# Editing a nanobody against a Chloroflexota DUF5615 protein

The nanobody covers a mixed surface on a DUF5615 domain-containing protein from a Chloroflexota bacterium: a helix bearing small hydrophobic and charged side chains, the loops on either side of it, and a nearby strand.

Target sequence: MRFVLDESADARLLPHLNALGHDVTRLGTDYPLGLPDHRVLAVAHEEYRILITNDTDFGELVFHHRQPHSGVILFRLGSYVPLPIRIARLDDVLHRYSDHLEEFLVVTLQRIRVRGAPLR

Starting nanobody: DVQLVESGGGLVQPGGSLRLSCAASGDISGFSTMGWYRQAPGKQRELVATIHSDIFENYADSVKGRFTISRDNAKNTVYLQMNSLRPEDTAVYYCNAIRYLRGFGKYDYWGQGTLVTVSS

Predicted structure:
């Protein structure tokens, strides 16, 4: 699969995804720093990448402004969650929600939720 | 299939300007990223500038403020305007185009190169 990490995401998730055989890009390495969120989402969609972010502003872009995307994983874990737990939650998403990866997923310590899921 | 043909290279004095063109033998609107790379004698090929649809442009630090990439979809052409040229800019310049396909990898296309020589 293809992923992109924005500036808010834990950069240490990148080597984990690479080790699983995924194609992963990151703001500041593969793209300029300081891109507005609407441009981050646009380049992710252009390249068919799932966006991994901690930034809740992407919810407004997707649901209020109806901006197209190829999947968003929004982590809402908190500032001091250790890397092994972040990795475990990411692995849970990829394993248990494989059929929803093009949707908007919200990940907390307790649950994984498909936000604004199309119903019909 | 896509072919890329560069033109506009030549000999120029330091401080001078050149404009490179990359003409594509197909509709470039389907390519998400187009760009210019360069290779000096004995060096590895390096990124100069990329243009990502109408989303953003990316530049190597060594050319920021001096070079401008642009794209004309109607003419199937990408340009590199090079101002304030330095002897260090002497290289063969290659055009590159990238197409991402859903469910498949990315596909790179390269031109044959055009020589730029900046006399010291």
């Amino acid at each position: 699969m293809r992923f992109v990490l924005d500036e808010s995401a834990d950069a240490r998730l990148l080597p984990h995804l690479n080790a699983l055989g995924h194609d992963v890009t990151r703001l500041g390495t593969d793209y300029p720093l300081g891109l507005p969120d609407h441009r981050v989402l646009a380049v992710a969609h252009e390249e068919y990448r799932i966006l991994i972010t901690n930034d809740t502003d992407f919810g407004e872009l997707v649901f209020h402004h109806r901006q197209p995307h190829s999947g968003v994983i929004l982590f809402r874990l908190g500032s001091y969650v250790p890397l092994p737990i972040r990795i475990a939650r990411l692995d849970d998403v990829l394993h248990r929600y494989s059929d929803h990866l093009e949707e908007f997923l919200v990940v907390t310590l307790q649950r994984i939720r498909v936000r604004g899921a199309p119903l019909r | 299939d896509v072919q890329l043909v560069e033109s506009g290279g030549g000999l120029v004095q330091p401080g001078g300007s050149l404009r490179l063109s990359c003409a594509a033998s197909g509709d470039i609107s389907g390519f998400s990223t187009m760009g210019w790379y360069r290779q000096a004698p004995g060096k590895q090929r390096e990124l100069v500038a990329t243009i990502h649809s109408d989303i953003f442009e990316n530049y190597a630090d060594s050319v920021k403020g001096r070079f401008t990439i642009s794209r004309d979809n109607a003419k199937n052409t990408v340009y590199l305007q090079m101002n304030s040229l330095r002897p260090e800019d002497t290289a063969v310049y290659y055009c590159n185009a990238i197409r991402y396909l859903r469910g498949f990898g990315k596909y790179d296309y390269w031109g044959q190169g055009t020589l730029v020589t900046v006399s010291s």

Every structure and every effect on binding described here is computed, and none is measured. Residues are numbered sequentially along each chain, without an antibody numbering scheme. Each step edits the parent, meaning the best design so far, and is compared with it.

In the starting model, the binder's second complementarity-determining region (CDR2) lies against target helix residues R39, A42, V43 and E46 and loop residues Y31, P32 and L35. CDR1 touches target E46, while CDR3 reaches target R2, E47, Y48 and E102.

## Step 1: S53→Y/E57→L

Both edits fall in CDR2, where S53 hydrogen-bonds to target E46 and E57 only grazes target P32. The pair is predicted to diminish binding, and the starting design remains the parent. No reliable binding pose emerges, so contacts cannot explain the loss, though tyrosine may be too bulky for the serine's place.

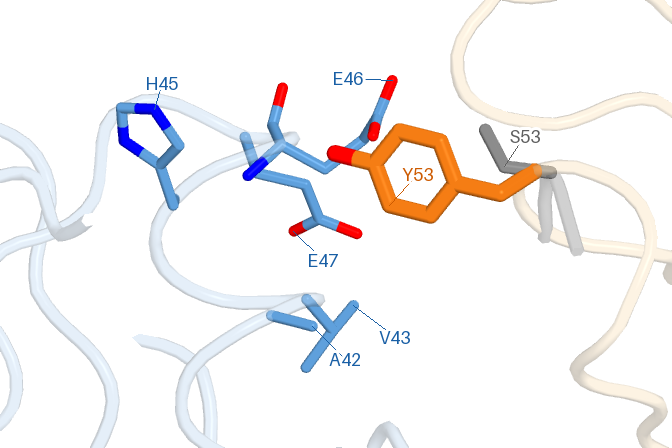
S53→Y is overlaid on the parent's pose near target V43, E46 and E47, with the old side chain gray, the new one orange and target residues blue. Dashes in these pictures mark polar contacts in a single prediction; the discussion ignores those that don't recur across predictions.

## Step 2: F56→L/N58→K

In CDR2, F56 rests on a hydrophobic patch formed by target Y31, P32, L35 and V43, and N58 touches target P32. Computed binding goes down, and neither edit is kept. The variant cannot be placed with confidence. A charged lysine may suit the surface around the proline poorly, but its effect is not separable from the leucine's.

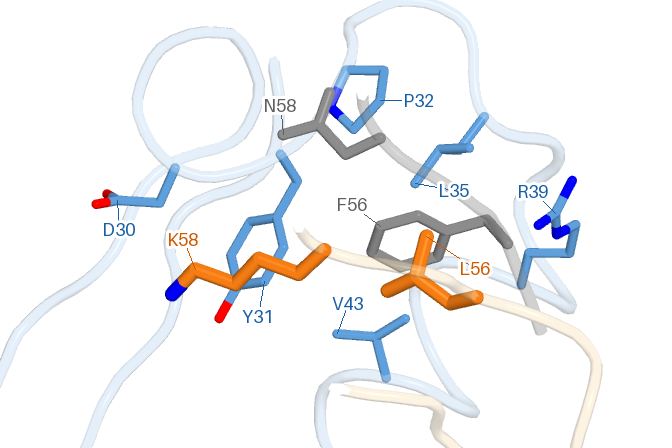
F56→L/N58→K is shown with target Y31, P32, L35 and V43.

## Step 3: I55→W/F56→L/F104→G

Binder I55 packs against target R39, A42 and V43 and makes a backbone hydrogen bond to R39. Its neighbor F56 covers the hydrophobic patch, while F104 in CDR3 hardly reaches target R2. The modelled interface improves, and this variant becomes the parent.

W55 lies against target R39, L56 retains target Y31, P32 and L35, and the G104 backbone hydrogen-bonds to target R2. Hydrogen bonds also appear from binder T33 to target E47, and from binder H52 and N58 to the backbones of target D30 and T29, respectively. Glycine's flexibility may let CDR3 turn its backbone toward the arginine, although no single edit can be credited.

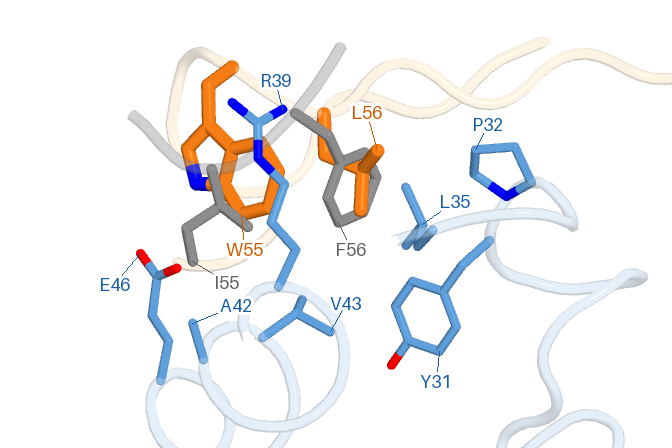
I55→W and F56→L appear beside target Y31, P32, L35, R39 and V43.

## Step 4: N58→F/L101→N

Binder N58 now hydrogen-bonds to the backbone of target T29 and D30 and packs along D30, Y31 and P32. In CDR3, L101 bonds to target R2 through its backbone. The variant is predicted to bind much more weakly and is dropped.

F58 lies along target T29 to P32 without the asparagine's hydrogen bonds, while N101 keeps the backbone bond to R2. The cost could come from those lost bonds or from a polar side chain unsettling CDR3.

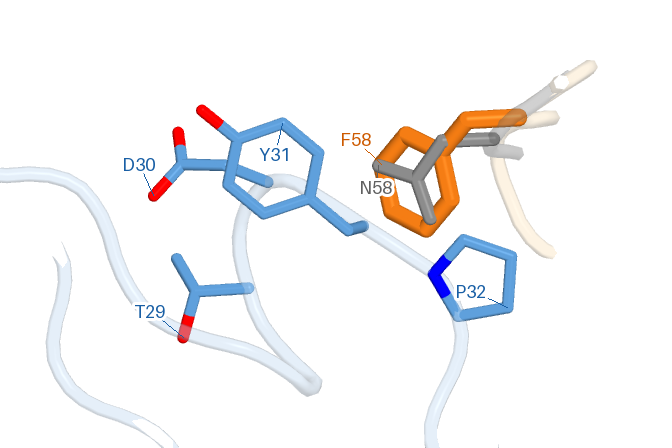
N58→F is drawn against target T29, D30, Y31 and P32.

## Step 5: Y100→L/L101→K

In CDR3, Y100 leans on target R2 and E47 and hydrogen-bonds to R49, next to the backbone bond from L101 to target R2. The edits are predicted to be strongly deleterious, so the parent stands. No dependable pose is found. Leucine lacks tyrosine's ring and hydroxyl, and lysine brings positive charge near target arginines, so either could contribute.

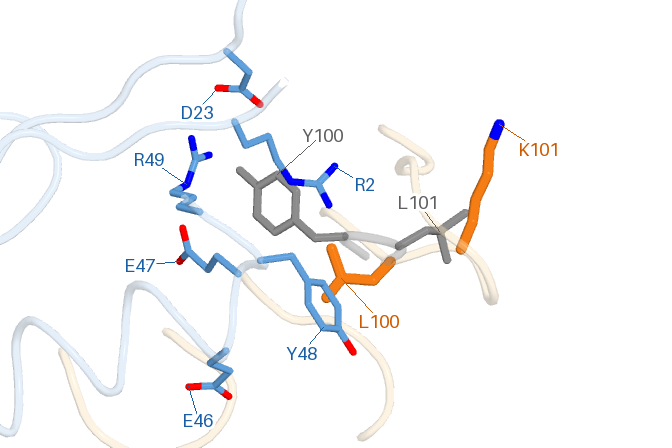
Y100→L/L101→K is laid onto the parent's pose near target R2, E47, Y48 and R49.

## Step 6: W55→I/L101→N

Binder W55, which rests on target R39, reverts to isoleucine, and L101, backbone-bonded to target R2, again becomes asparagine. Computed binding goes down sharply, leaving no credible pose, and the edits are discarded. The asparagine is shared with step 4, which suggests that the leucine side chain matters, perhaps by shaping CDR3.

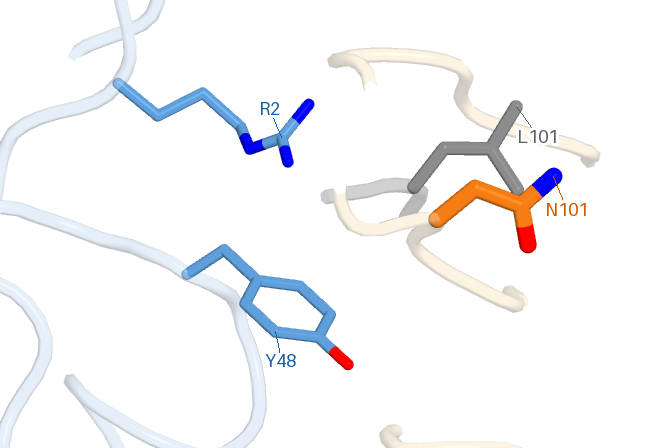
L101→N is shown near target R2 and Y48.

## Step 7: Y100→Q/K106→Y

These CDR3 edits replace Y100, which contacts target R2, E47 and R49, and K106, which just brushes target D23. The modelled interface deteriorates severely, and the parent is retained. The variant's placement is uncertain. Together with step 5, the result is consistent with a need for tyrosine's broad ring at position 100, though neither step changes it alone.

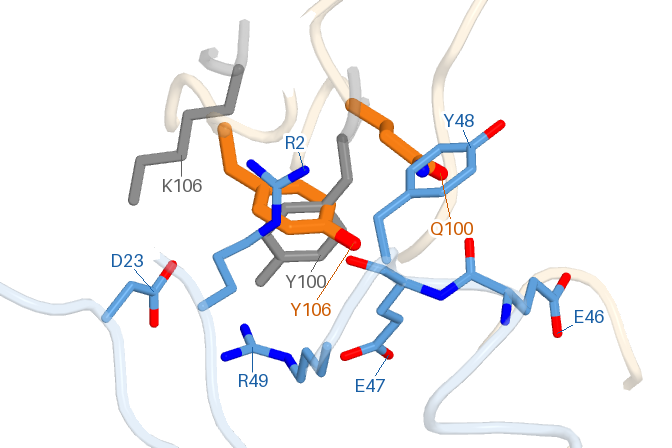
Y100→Q/K106→Y is superimposed on the parent's pose beside target R2, D23, E47 and R49.

## Step 8: S53→Q/N58→F/G105→P

Each replaced residue forms hydrogen bonds: S53 to target E46, N58 to the backbone of target T29 and D30, and G105 in CDR3, through its own backbone, to target R2. The combination is predicted to diminish binding and is not carried forward.

Q53 packs against target E46, F58 covers target T29 to P32, and binder Y100 gains contact with target Y48. P105, however, scarcely meets R2. Proline restricts backbone geometry and may prevent the conformation that glycine uses, although hydrogen bonds are lost at the other edited positions too.

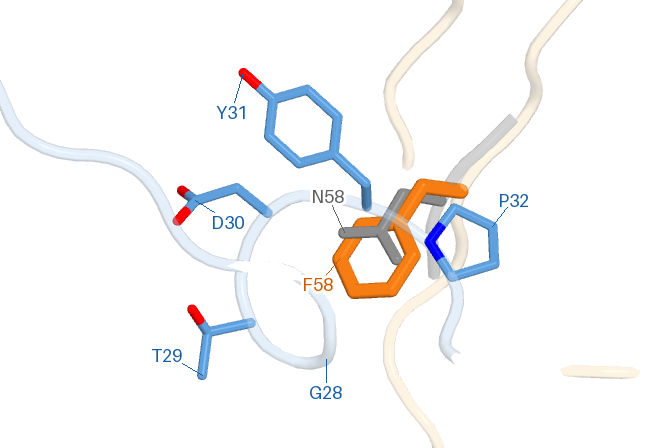
N58→F appears alongside the target loop from G28 to P32.

## Step 9: T33→V/S53→Q

T33 in CDR1 and S53 in CDR2 hydrogen-bond to target E47 and E46, respectively. The variant is predicted to bind more tightly and takes over as the parent.

V33 makes only a glancing contact with E47, and Q53 packs against E46. Meanwhile, binder W55 gains packing on target V43 and a hydrogen bond to E46. The benefit may therefore be indirect, with CDR2 settling more favorably on the helix even as the edited positions give up their hydrogen bonds.

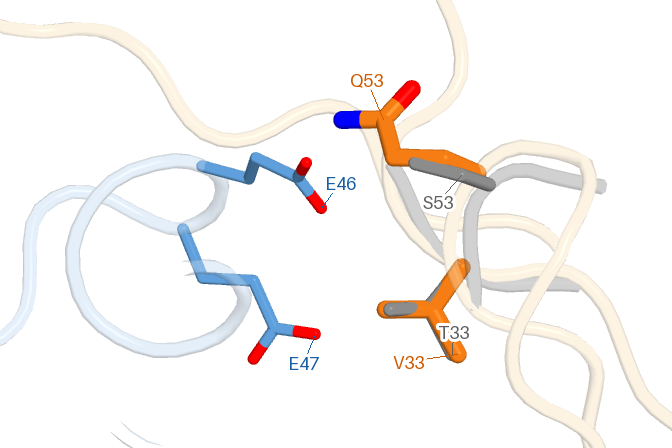
T33→V/S53→Q is shown with target E46 and E47.

## Step 10: L56→Y/L101→I/R102→K

In this parent, L56 contacts target Y31, P32, L35 and V43, the L101 backbone bonds to target R2, and R102 lies on target Y48. The edits are predicted to diminish binding greatly and are set aside. Without a trustworthy pose, the cause is unresolved. Tyrosine may crowd the hydrophobic patch, and even the conservative CDR3 edits alter side-chain branching and remove arginine's flat guanidinium group.

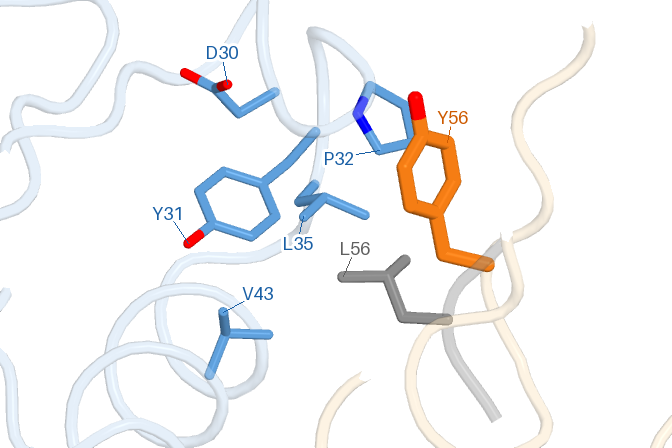
L56→Y is drawn among target Y31, P32, L35 and V43.

## Step 11: W55→I/N58→F

Binder W55 touches target R39, V43 and E46 and hydrogen-bonds to E46. Binder N58 still bonds to the backbone of target T29 and D30 while packing along that loop. The pair is predicted to boost binding, and both edits pass into the new parent.

I55 regains its backbone bond to target R39 and fits against R39, A42, V43 and E46, while F58 spreads over target T29 to P32. Binder S32 now touches target E46, and Q53 hydrogen-bonds to it. In exchange, binder H52 loses its bond to target D30, and L56 leaves target P32.

Compact isoleucine plausibly suits the helix's small hydrophobic residues, with phenylalanine offering the loop a broad face. Each edit accompanies L101→N in an earlier large loss, which points further toward that asparagine, although the parent has since changed.

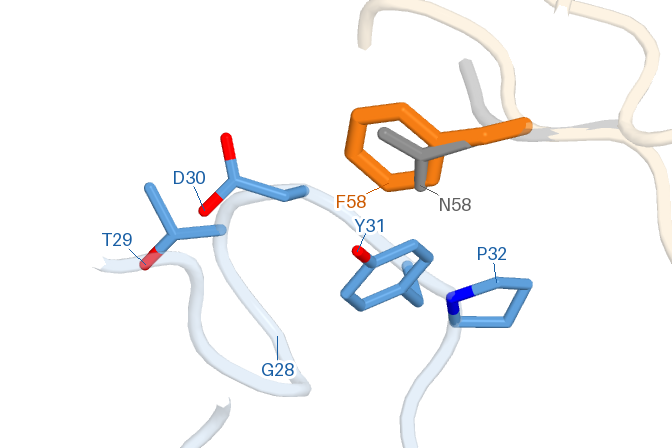
N58→F is viewed against target G28, T29, D30, Y31 and P32.

## Step 12: Q53→H/R102→N

Binder Q53 both packs against and hydrogen-bonds to target E46. Binder R102 rests on target Y48 and forms a salt bridge with target E102. Computed binding goes down steeply, and the parent is unchanged. No convincing pose results. Asparagine is too short and lacks the charge to replace the salt bridge, a likely cost, and histidine may not reproduce glutamine's reach.

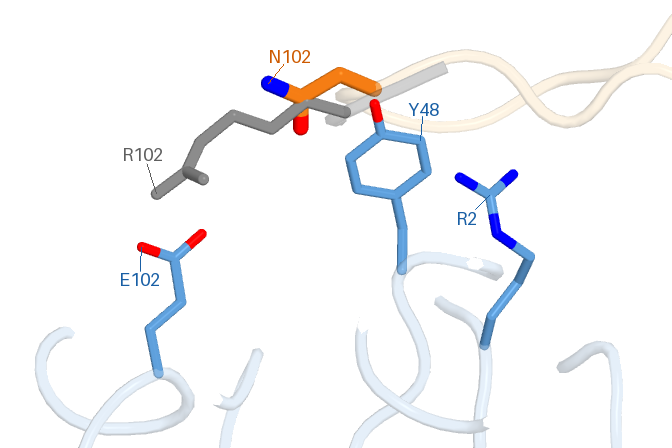
R102→N is shown beside target R2, Y48 and E102.

## Step 13: S32→F/E57→M

S32 in CDR1 sits against target E46, and E57 in CDR2 has only marginal contact with target P32. The variant is predicted to bind far more weakly and is rejected. It has no well-defined pose. Phenylalanine may crowd the helix, but this step and step 1 both make position 57 hydrophobic, so that glutamate could matter in a way its contacts do not reveal.

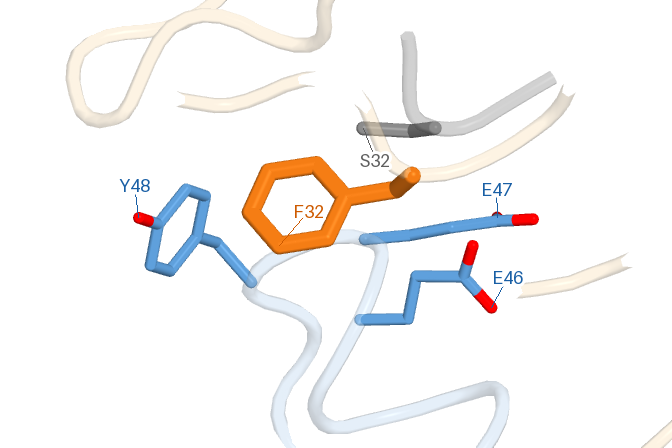
S32→F appears next to target E46, E47 and Y48.

## Step 14: S32→N/F58→K/G104→I

Binder S32 touches target E46, F58 covers target T29 to P32, and the G104 backbone bonds to target R2. The modelled interface deteriorates markedly, and none of the edits is kept. The pose is too uncertain to read. Lysine at 58 again accompanies a loss, and branched isoleucine may resist a backbone shape that glycine adopts easily.

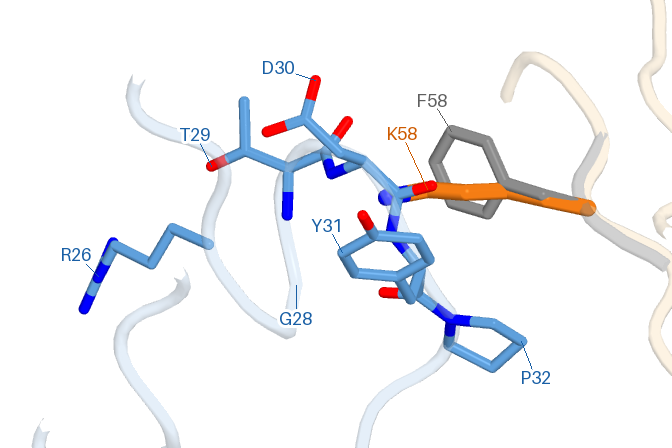
F58→K is overlaid on the parent's pose near target T29, D30, Y31 and P32.

## Step 15: L56→F/R99→K

L56, now touching target Y31 and V43, returns to phenylalanine, while R99 in CDR3, which has no persistent target contact, becomes lysine. The pair is predicted to be deleterious, and the parent stays.

F56 reaches target Y31, P32, L35 and V43, but binder H52 loses its packing on V43. The larger ring may gain its contacts at a neighbor's expense, although an indirect effect of K99 cannot be excluded.

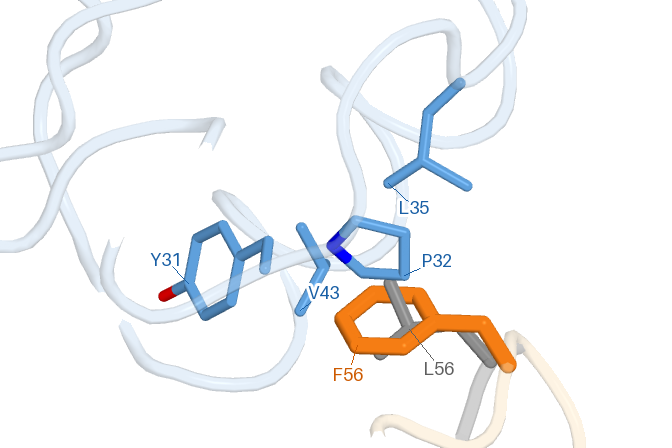
L56→F is drawn with target Y31, P32, L35 and V43.

## Step 16: I55→Q/R102→Y

Binder I55 lies on target R39, A42, V43 and E46, with a backbone bond to R39, and binder R102 engages target Y48 and E102. The edits are predicted to be highly deleterious and are not adopted. No reliable pose is available, but the likely costs are a polar amide on the helix's hydrophobic face and the loss of the salt bridge.

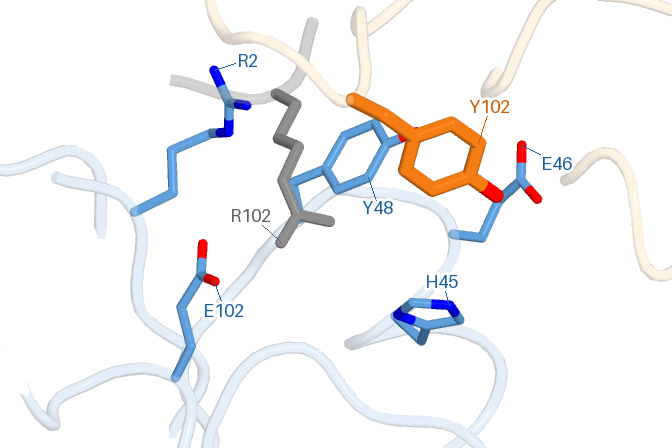
R102→Y is laid onto the parent's pose beside target R2, Y48 and E102.

## Step 17: F31→L/L101→I/G104→V

F31 in CDR1 only skims target E46, whereas L101 and G104 both hydrogen-bond to target R2 through their backbones. Computed binding goes down substantially, and the parent is kept. The variant cannot be positioned reliably. Isoleucine and valine both branch close to the main chain and may distort CDR3 around R2, while F31 could have a structural role within the binder.

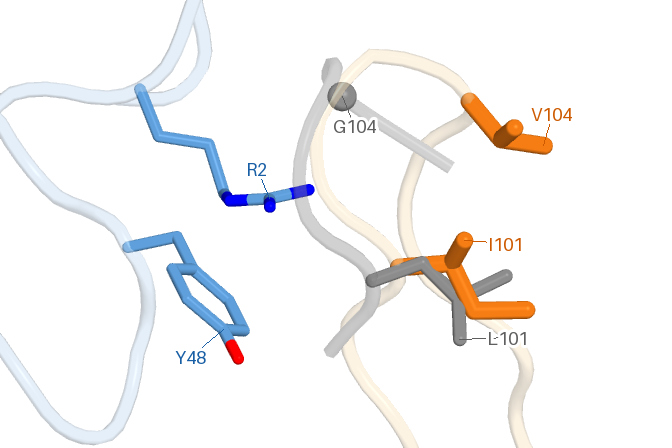
L101→I and G104→V are superimposed on the parent's pose near target R2 and Y48.

## The resulting design

The best design is the one from step 11. It carries T33→V/S53→Q/F56→L/N58→F/F104→G, with position 55 back at isoleucine. It is predicted to bind much more tightly than the starting nanobody, and confidence in its modelled interface is moderate.

Final sequence: DVQLVESGGGLVQPGGSLRLSCAASGDISGFSVMGWYRQAPGKQRELVATIHQDILEFYADSVKGRFTISRDNAKNTVYLQMNSLRPEDTAVYYCNAIRYLRGGGKYDYWGQGTLVTVSS

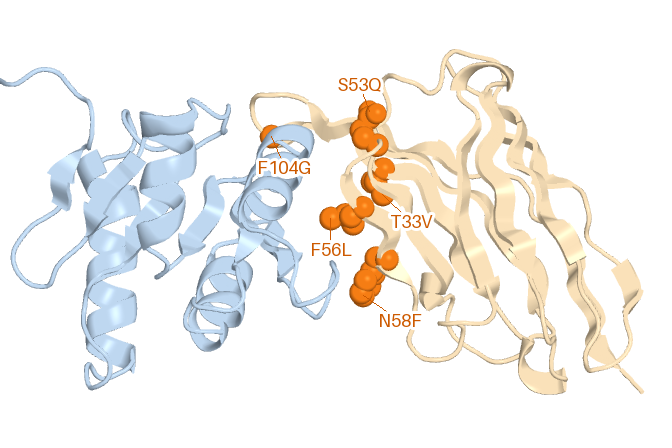
The final complex shows the target in pale blue and the binder in pale orange, with side chains that differ from the start as orange spheres.

## What the predictions favor

Because every step combines edits, preferences at single positions remain inferences. In CDR2, the predictions favor hydrophobic side chains of matched size: isoleucine at 55 on target R39, A42 and V43, leucine at 56 against target Y31 and V43, and phenylalanine at 58 along target T29 to P32. Polar residues serve the acidic part of the helix, with binder Q53 hydrogen-bonding to target E46, H52 to target E47, and a small S32 alongside.

In CDR3, they favor tyrosine at 100 against target R2, E47 and R49, and arginine at 102 for target Y48 and E102. Target R2 is also held by the binder's backbone, an arrangement that appears best supported by leucine at 101 and glycines at 104 and 105.

The predictions argue against rings at binder positions 32 and 53, a polar side chain at 55, aromatics at 56, hydrophobic replacements at 57 and lysine at 58. They also disfavor replacing Y100, L101 or R102, or stiffening the glycine pair with branched residues or proline.